# Shaping a nanobody against toxin CcdB

A tryptophan, the largest of the amino acids, sits in a loop of the site studied here on toxin CcdB from Sphingomonadales. The binder is a nanobody with three variable loops, CDR1 to CDR3.

Target sequence: MAQFDVFRLDADTMVVDVQSDFHEGLRSRLTVPVQEVDVAGHRAKTRLNPIVVMNGQNFVVMTEWAASVPDGLLRQPVGSLADHRDVIIGAFDMLLTGF

Starting nanobody: QVQLQESGGGLVQAGSSLRLACAATGSPVSKMTIGWYRQAPGKQRGMVAIIAAIGLIAYADSVKGRFTISRDNAKNTVYLQMNSLKPEDTATYYCHAGIFLESGDTAKFLLYWGQGTQVTVSS

In silico complex, binder last:
Amino acid sequence: MAQFDVFRLDADTMVVDVQSDFHEGLRSRLTVPVQEVDVAGHRAKTRLNPIVVMNGQNFVVMTEWAASVPDGLLRQPVGSLADHRDVIIGAFDMLLTGF
Amino acid sequence: QVQLQESGGGLVQAGSSLRLACAATGSPVSKMTIGWYRQAPGKQRGMVAIIAAIGLIAYADSVKGRFTISRDNAKNTVYLQMNSLKPEDTATYYCHAGIFLESGDTAKFLLYWGQGTQVTVSS
């Protein structure tokens, strides 16, 4: 698994792995839920919740809902958001610093 | 299964303080990312303060230094202490929580909203 891999945990639940590959030996990984824009249509668009594209579909990054997930649940990635790393990191900067 | 109930809103004068409470049932608040959002009439709902399950706390710029979020695991409740209230803080305040529920070899991310509590700050 690599940083910014996306995993489907359930029919309605997808997460992006945002944990640095530097800490590869940990038993869990920091993840952030991502939701298709049609499902997440009630949320305001912000720097905290950027819209990203994976496999031709738009997703909202739900940064403030970051959670640790056991690595045993992160088995078969369905895609990658590595192309969006700067916007995802920027969302965490906003969460952590509030600028 | 999770239910969130807000309380503590009211009408106060500018400069006053209020303490909002969000009591949760159905899951421990220690397993949630939970916080407060507010919506004034004609505006989009915006984040005020949040405490993540991993312990990180974030505030909107407009409330930093005036508002404090805290978690009481024994009462299964999250609080928002609001000091130095301004008329601009007038809004409906909503408790909002997200939780990962694990079941065997899967997990679900579930989101919950409370019903809201009104805060009105007069000049």

All structures and binding outcomes here are computed predictions, unconfirmed by measurement. Residues are numbered sequentially along each chain, not by an antibody scheme. Each round alters the template, the best design so far, and is compared with it. At the outset, the nanobody has no reliable modelled placement on the target.

## Round 1

What does Ile34Val do in the binder's CDR1?

The modelled interaction stays about the same. Valine, one carbon smaller, makes no consistent contact with the target, and the template is unchanged.

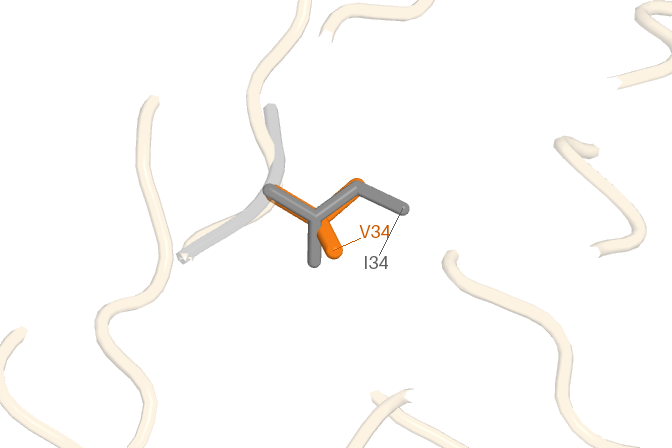
Ile34Val, with the old binder overlaid on the new pose and no target residue near enough to draw; close-ups show old side chains gray, new ones orange and target residues blue. Throughout, dashed lines are the polar contacts of just the one model drawn; the text goes by what most predictions agree on, which may be fewer bonds.

## Round 2

How does Ile50Thr in CDR2 fare?

Predicted stability hardly moves. Threonine is smaller and more polar, but neither version docks reliably, so there are no contacts to compare. Ile50 stays.

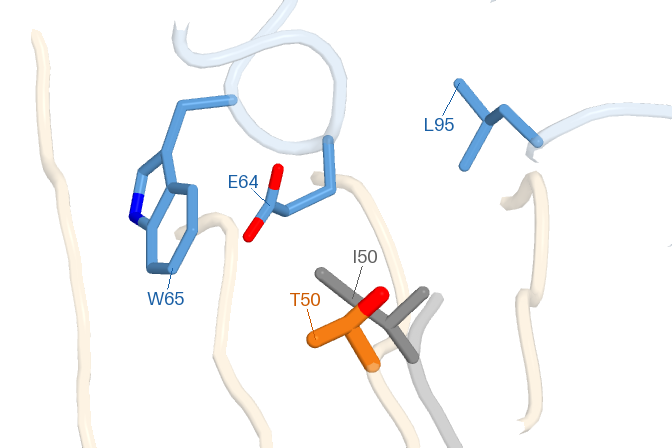
Ile50Thr with target Glu64, Trp65 and Leu95.

## Round 3

What follows from Leu56Arg in CDR2 together with Ala107Ile in CDR3?

The pair is predicted to destabilize the complex and is dropped. One change adds positive charge and the other bulk, but their effects cannot be separated, and the placement remains uncertain.

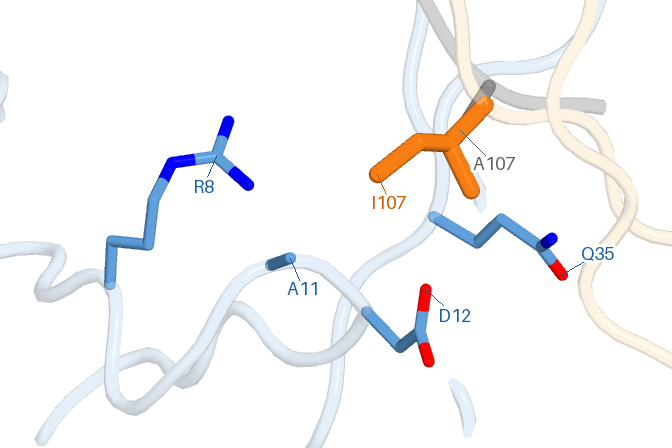
Ala107Ile with target Arg8, Ala11, Asp12 and Gln35, the old binder overlaid on the new pose.

## Round 4

How does CDR3 respond to Gly104Val with Ala107Pro?

The modelled interaction gets weaker, so neither is kept. Both restrict the backbone and could limit the loop's shapes, though no dependable pose exists to check this.

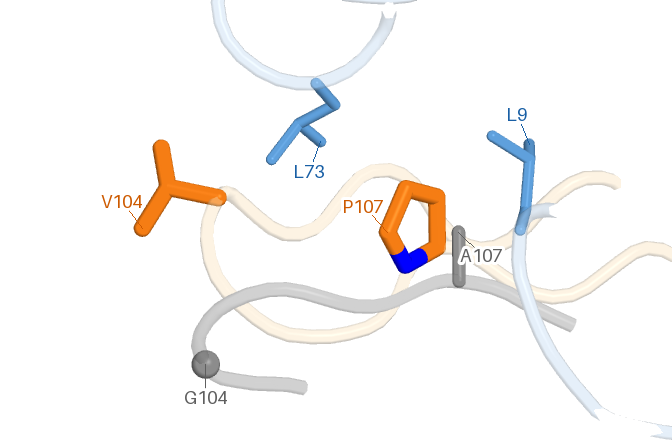
Gly104Val and Ala107Pro with target Leu9 and Leu73.

## Round 5

What happens with Ile50Asp in CDR2?

This change is predicted to destabilize the complex and is discarded. Since threonine was tolerated, aspartate's charge may matter more than the loss of bulk, but no trustworthy contacts confirm that.

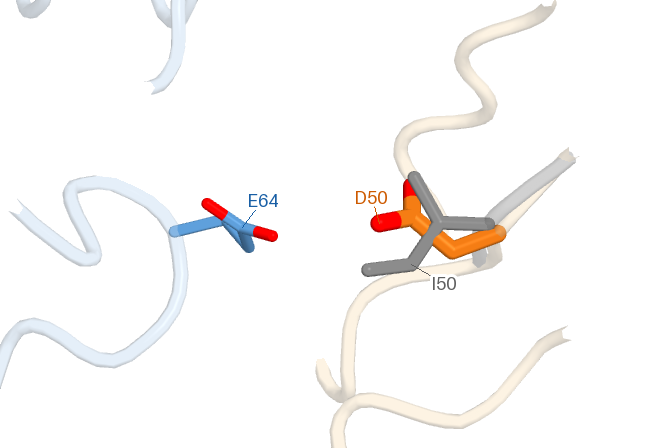
Ile50Asp with target Glu64, the old binder overlaid on the new pose.

## Round 6

What does Ala107Pro do alone?

The modelled interaction gets weaker, still without a settled pose. Proline is therefore unfavorable even without Val104, perhaps because it stiffens the backbone and removes its hydrogen-bond donor. Ala107 remains.

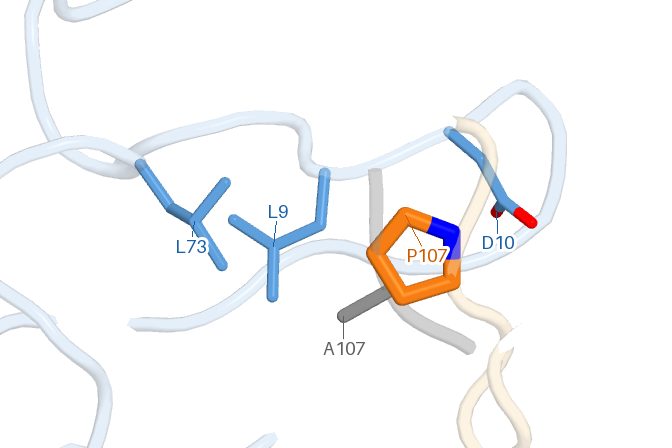
Ala107Pro with target Leu9, Asp10 and Leu73.

## Round 7

What is the effect of Leu56Glu in CDR2?

It is predicted to stabilize the complex, and this design becomes the template. The nanobody now has a defined placement, with Glu56 resting against the target's helical Leu96. Glutamate's carbon stem can lie on leucine while its charge stays in water, although this contact alone hardly explains the new pose.

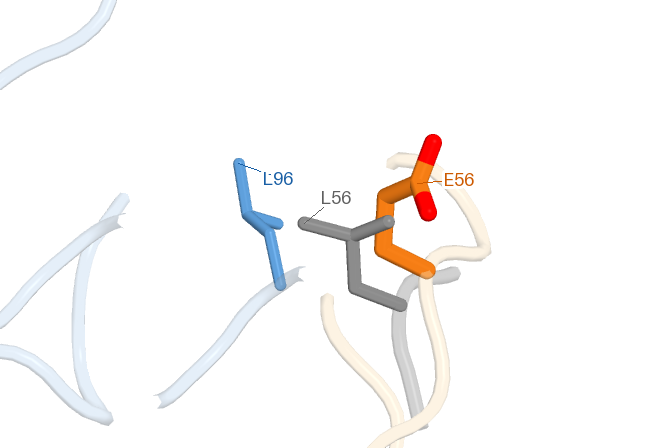
Leu56Glu with target Leu96.

## Round 8

How do Lys108Arg and Phe109Trp fare together in CDR3?

The modelled interaction gets much weaker, and both are rejected. In the template, Lys108 forms salt bridges with target Asp10 and Asp12. Phe109 lies against target Thr13, Pro33 and Trp65, and its backbone hydrogen-bonds to Thr13. The variant loses its defined placement. Both replacements preserve the general chemistry but are larger, suggesting a tight fit, though either could be responsible.

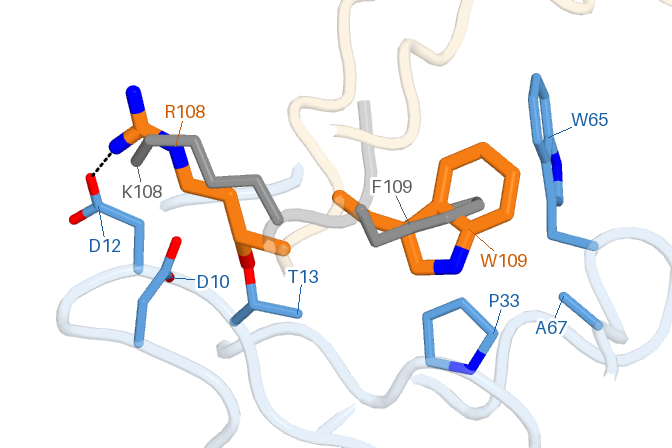
Lys108Arg and Phe109Trp with target Asp10, Asp12, Thr13, Pro33, Trp65 and Ala67.

## Round 9

What comes of Asp105Asn in CDR3?

It is predicted to destabilize the complex greatly, so Asp105 stays. The aspartate only grazes target Leu73, yet with asparagine the pose becomes unreliable. That faint contact cannot explain the loss; the negative charge may help shape the loop or attract the target's nearby Arg75.

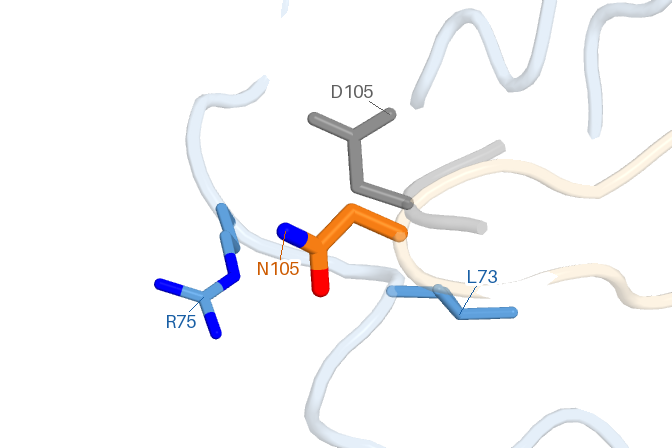
Asp105Asn with target Leu73 and Arg75.

## Round 10

What does Ala52Met do in CDR2?

The modelled interaction gets stronger, and Met52 joins the template. Alanine made no lasting contact, whereas methionine reaches target Glu64 and Leu95. Its long, flexible, nonpolar side chain probably fills empty space, outweighing a lost contact between binder Gln44 and target Ala44.

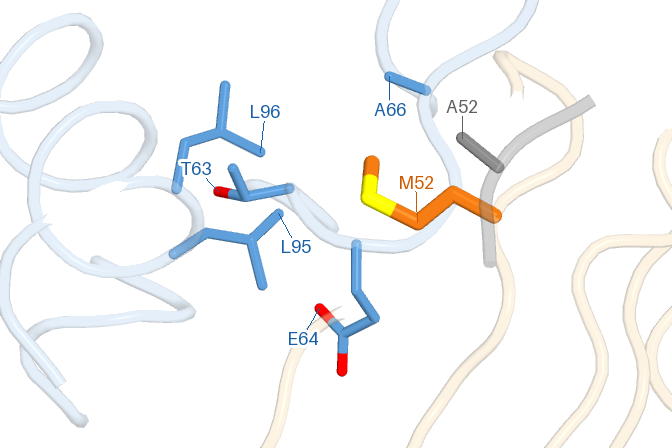
Ala52Met with target Thr63, Glu64, Ala66, Leu95 and Leu96.

## Round 11

What results from Thr33Ser in CDR1 with Leu110Tyr in CDR3?

Together they are predicted to stabilize the complex, and both are carried forward. Serine touches target Trp65 as threonine did, while neither residue at binder position 110 steadily meets the target. Elsewhere, binder Met47 gains contact with target Glu64, and binder Asp61 hydrogen-bonds to the backbone of target Phe99. The benefit may come from a small shift in seating, and neither change can be credited alone.

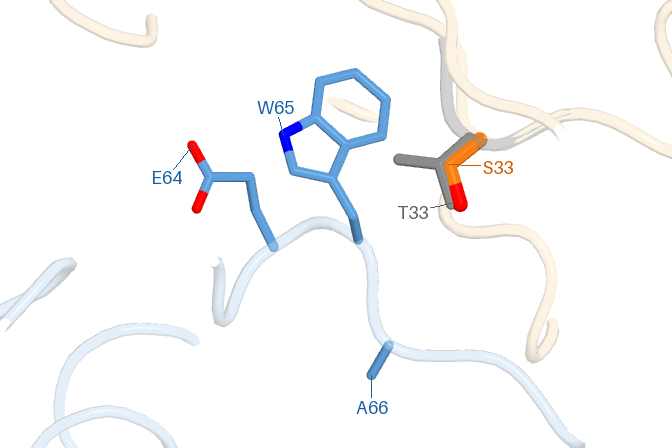
Thr33Ser with target Glu64, Trp65 and Ala66.

## Round 12

How does Ala107Gly in CDR3 turn out?

The modelled interaction gets much weaker, and alanine is retained. Ala107 sits against target Leu9, whereas glycine only brushes Leu9, Asp10 and Leu73. Binder Phe100 gains contact with target Leu73, but binder Met47 loses target Glu64, Leu95 and Phe99. With proline also unfavorable, this position seems to need a small side chain on a backbone that is neither loosened nor locked.

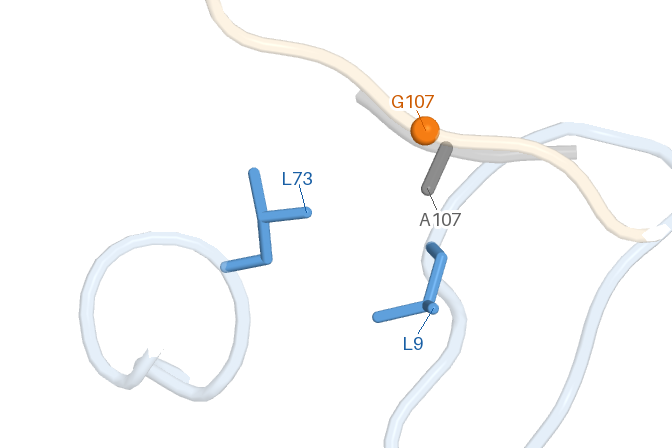
Ala107Gly with target Leu9 and Leu73.

## Round 13

What happens with Phe109Glu in CDR3?

A large destabilization is predicted, and the change is dropped. Phenylalanine covers target Pro33 and Trp65 and makes its backbone hydrogen bond to Thr13; with glutamate, no dependable pose remains. A charged side chain is probably a poor substitute for a ring fitted between these nonpolar surfaces.

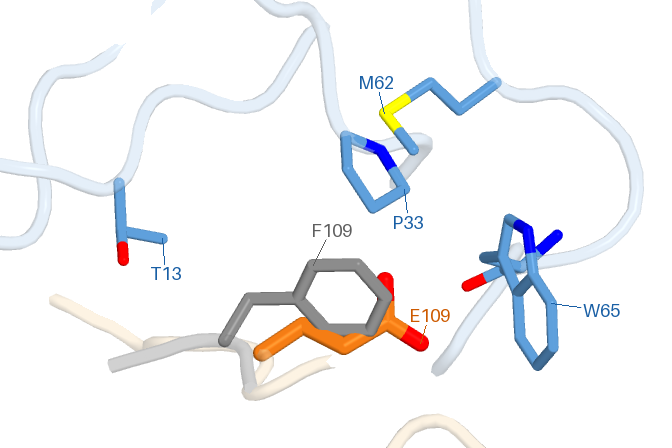
Phe109Glu with target Thr13, Pro33, Met62 and Trp65, the variant overlaid on the earlier design's pose.

## Round 14

What does Ile34Val in CDR1 do on the present template?

The modelled interaction gets stronger, and Val34 is adopted. Isoleucine skimmed target Trp65, while valine has no steady contact. Binder Met52 gains target Ala66, and binder Ala107 forms a backbone-to-backbone hydrogen bond with target Leu9. Binder Tyr37, Met47 and Glu56 lose contact with target Trp65, Leu95 and Leu96, respectively.

The effect looks indirect, perhaps a resettling of the loops. The same change was neutral in round 1, so its value depends on the surrounding design.

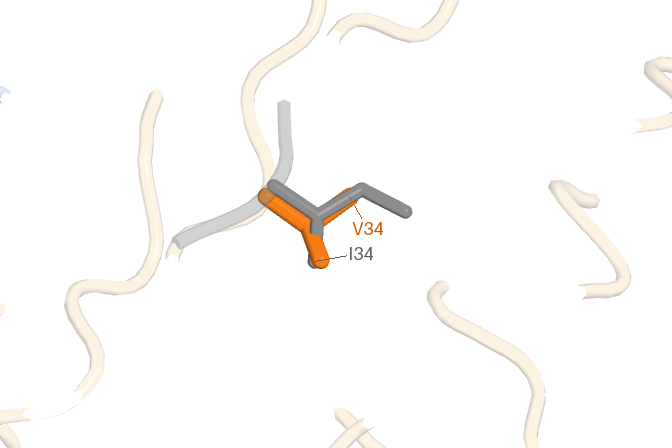
Ile34Val, with no target residue near enough to draw.

## Round 15

How do Phe109Asp and Leu111Tyr fare together in CDR3?

They are predicted to destabilize the complex severely, and neither is kept. Both original residues lie against target Trp65, Phe109 also meets Pro33 and Thr13, and the variant cannot be placed reliably. Round 13 makes the acid at position 109 a likely cause, but tyrosine's effect is not isolated.

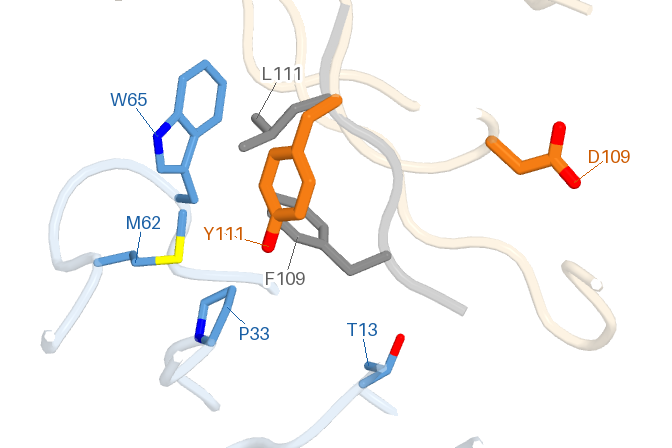
Phe109Asp and Leu111Tyr with target Thr13, Pro33, Met62 and Trp65, the variant overlaid on the earlier design's pose.

## Round 16

What is the effect of Glu102Ile in CDR3?

The modelled interaction gets far weaker, so Glu102 stays. Glutamate lies along target Pro70 and Leu73, and isoleucine leaves the pose unresolved. Nonpolar neighbors evidently do not guarantee that a nonpolar replacement fits. Glutamate's reach or charge may matter, but the contacts do not say which.

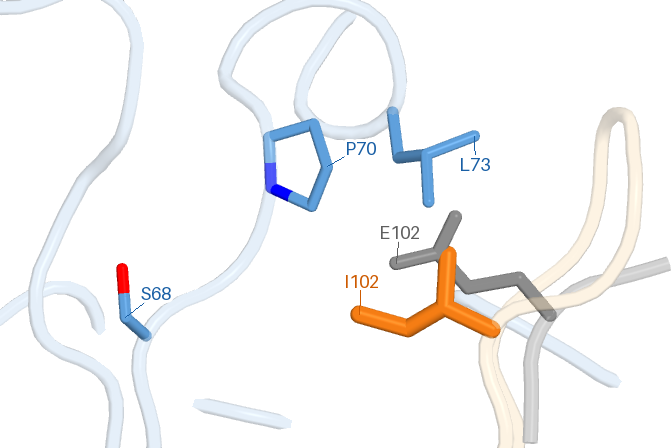
Glu102Ile with target Ser68, Pro70 and Leu73.

## Round 17

What does Ala58Gly do in CDR2?

Predicted stability is essentially unchanged, and the template keeps Ala58. Alanine rests on target Leu95, while glycine only skims Leu95 and Phe99. Binder Glu56 regains target Leu96, and binder Tyr59 replaces Asp61 in backbone hydrogen bonding to target Phe99, but the bond between binder Ala107 and target Leu9 disappears. These gains and losses plausibly cancel.

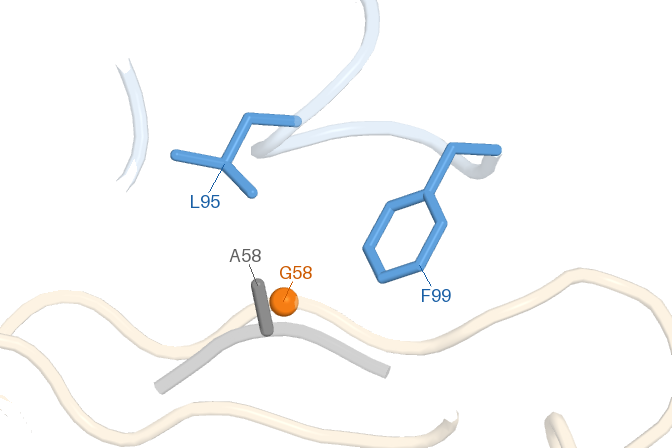
Ala58Gly with target Leu95 and Phe99.

## The resulting design

The best design comes from round 14 and carries Thr33Ser, Ile34Val, Ala52Met, Leu56Glu and Leu110Tyr. Its modelled interaction is far stronger than that of the start, and its interface is predicted with confidence.

Final nanobody: QVQLQESGGGLVQAGSSLRLACAATGSPVSKMSVGWYRQAPGKQRGMVAIIMAIGEIAYADSVKGRFTISRDNAKNTVYLQMNSLKPEDTATYYCHAGIFLESGDTAKFYLYWGQGTQVTVSS

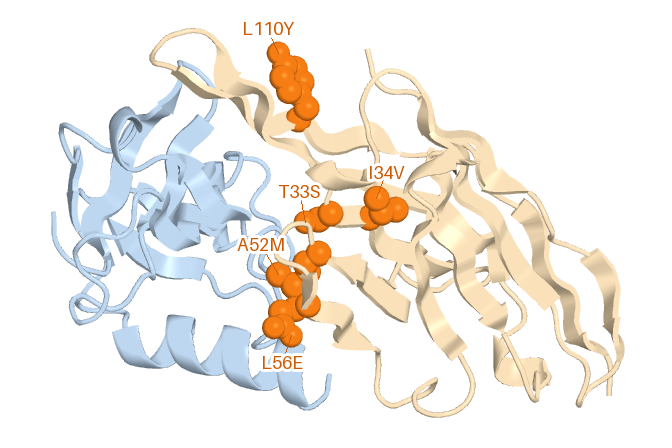
The whole final complex, with the target pale blue, the binder pale orange and side chains that differ from the start as orange spheres.

## What this target wants from a binder

The predictions favor close packing around target Trp65, supplied by binder Ser33, Ile50, His96, Phe109 and Leu111. Position 109 does best as phenylalanine, which also covers target Pro33.

Along the neighboring target strands, the modelled interface uses the binder's aromatic Phe100 against Leu9, Val15, Pro33 and Ala67, and a small Ala107 against Leu9. Binder Lys108 offers positive charge to target Asp10 and Asp12. The predictions also favor keeping the acidic binder residues Glu102 and Asp105 near target Leu73.

Between target Glu64, Ala66 and Leu95, they favor a long nonpolar side chain such as binder Met52. Glutamate is preferred to leucine at binder position 56, although its direct contact does not persist. The nanobody's framework contributes too: Tyr37 hydrogen-bonds to target Glu64, while Met47, Ala60, Asp61 and Lys64 hold the target's tail, Thr97 to Phe99.

The predictions argue against acids at binder position 109, aspartate at 50, glycine or proline at 107, isoleucine at 102, asparagine at 105, and enlarging 108 and 109 together.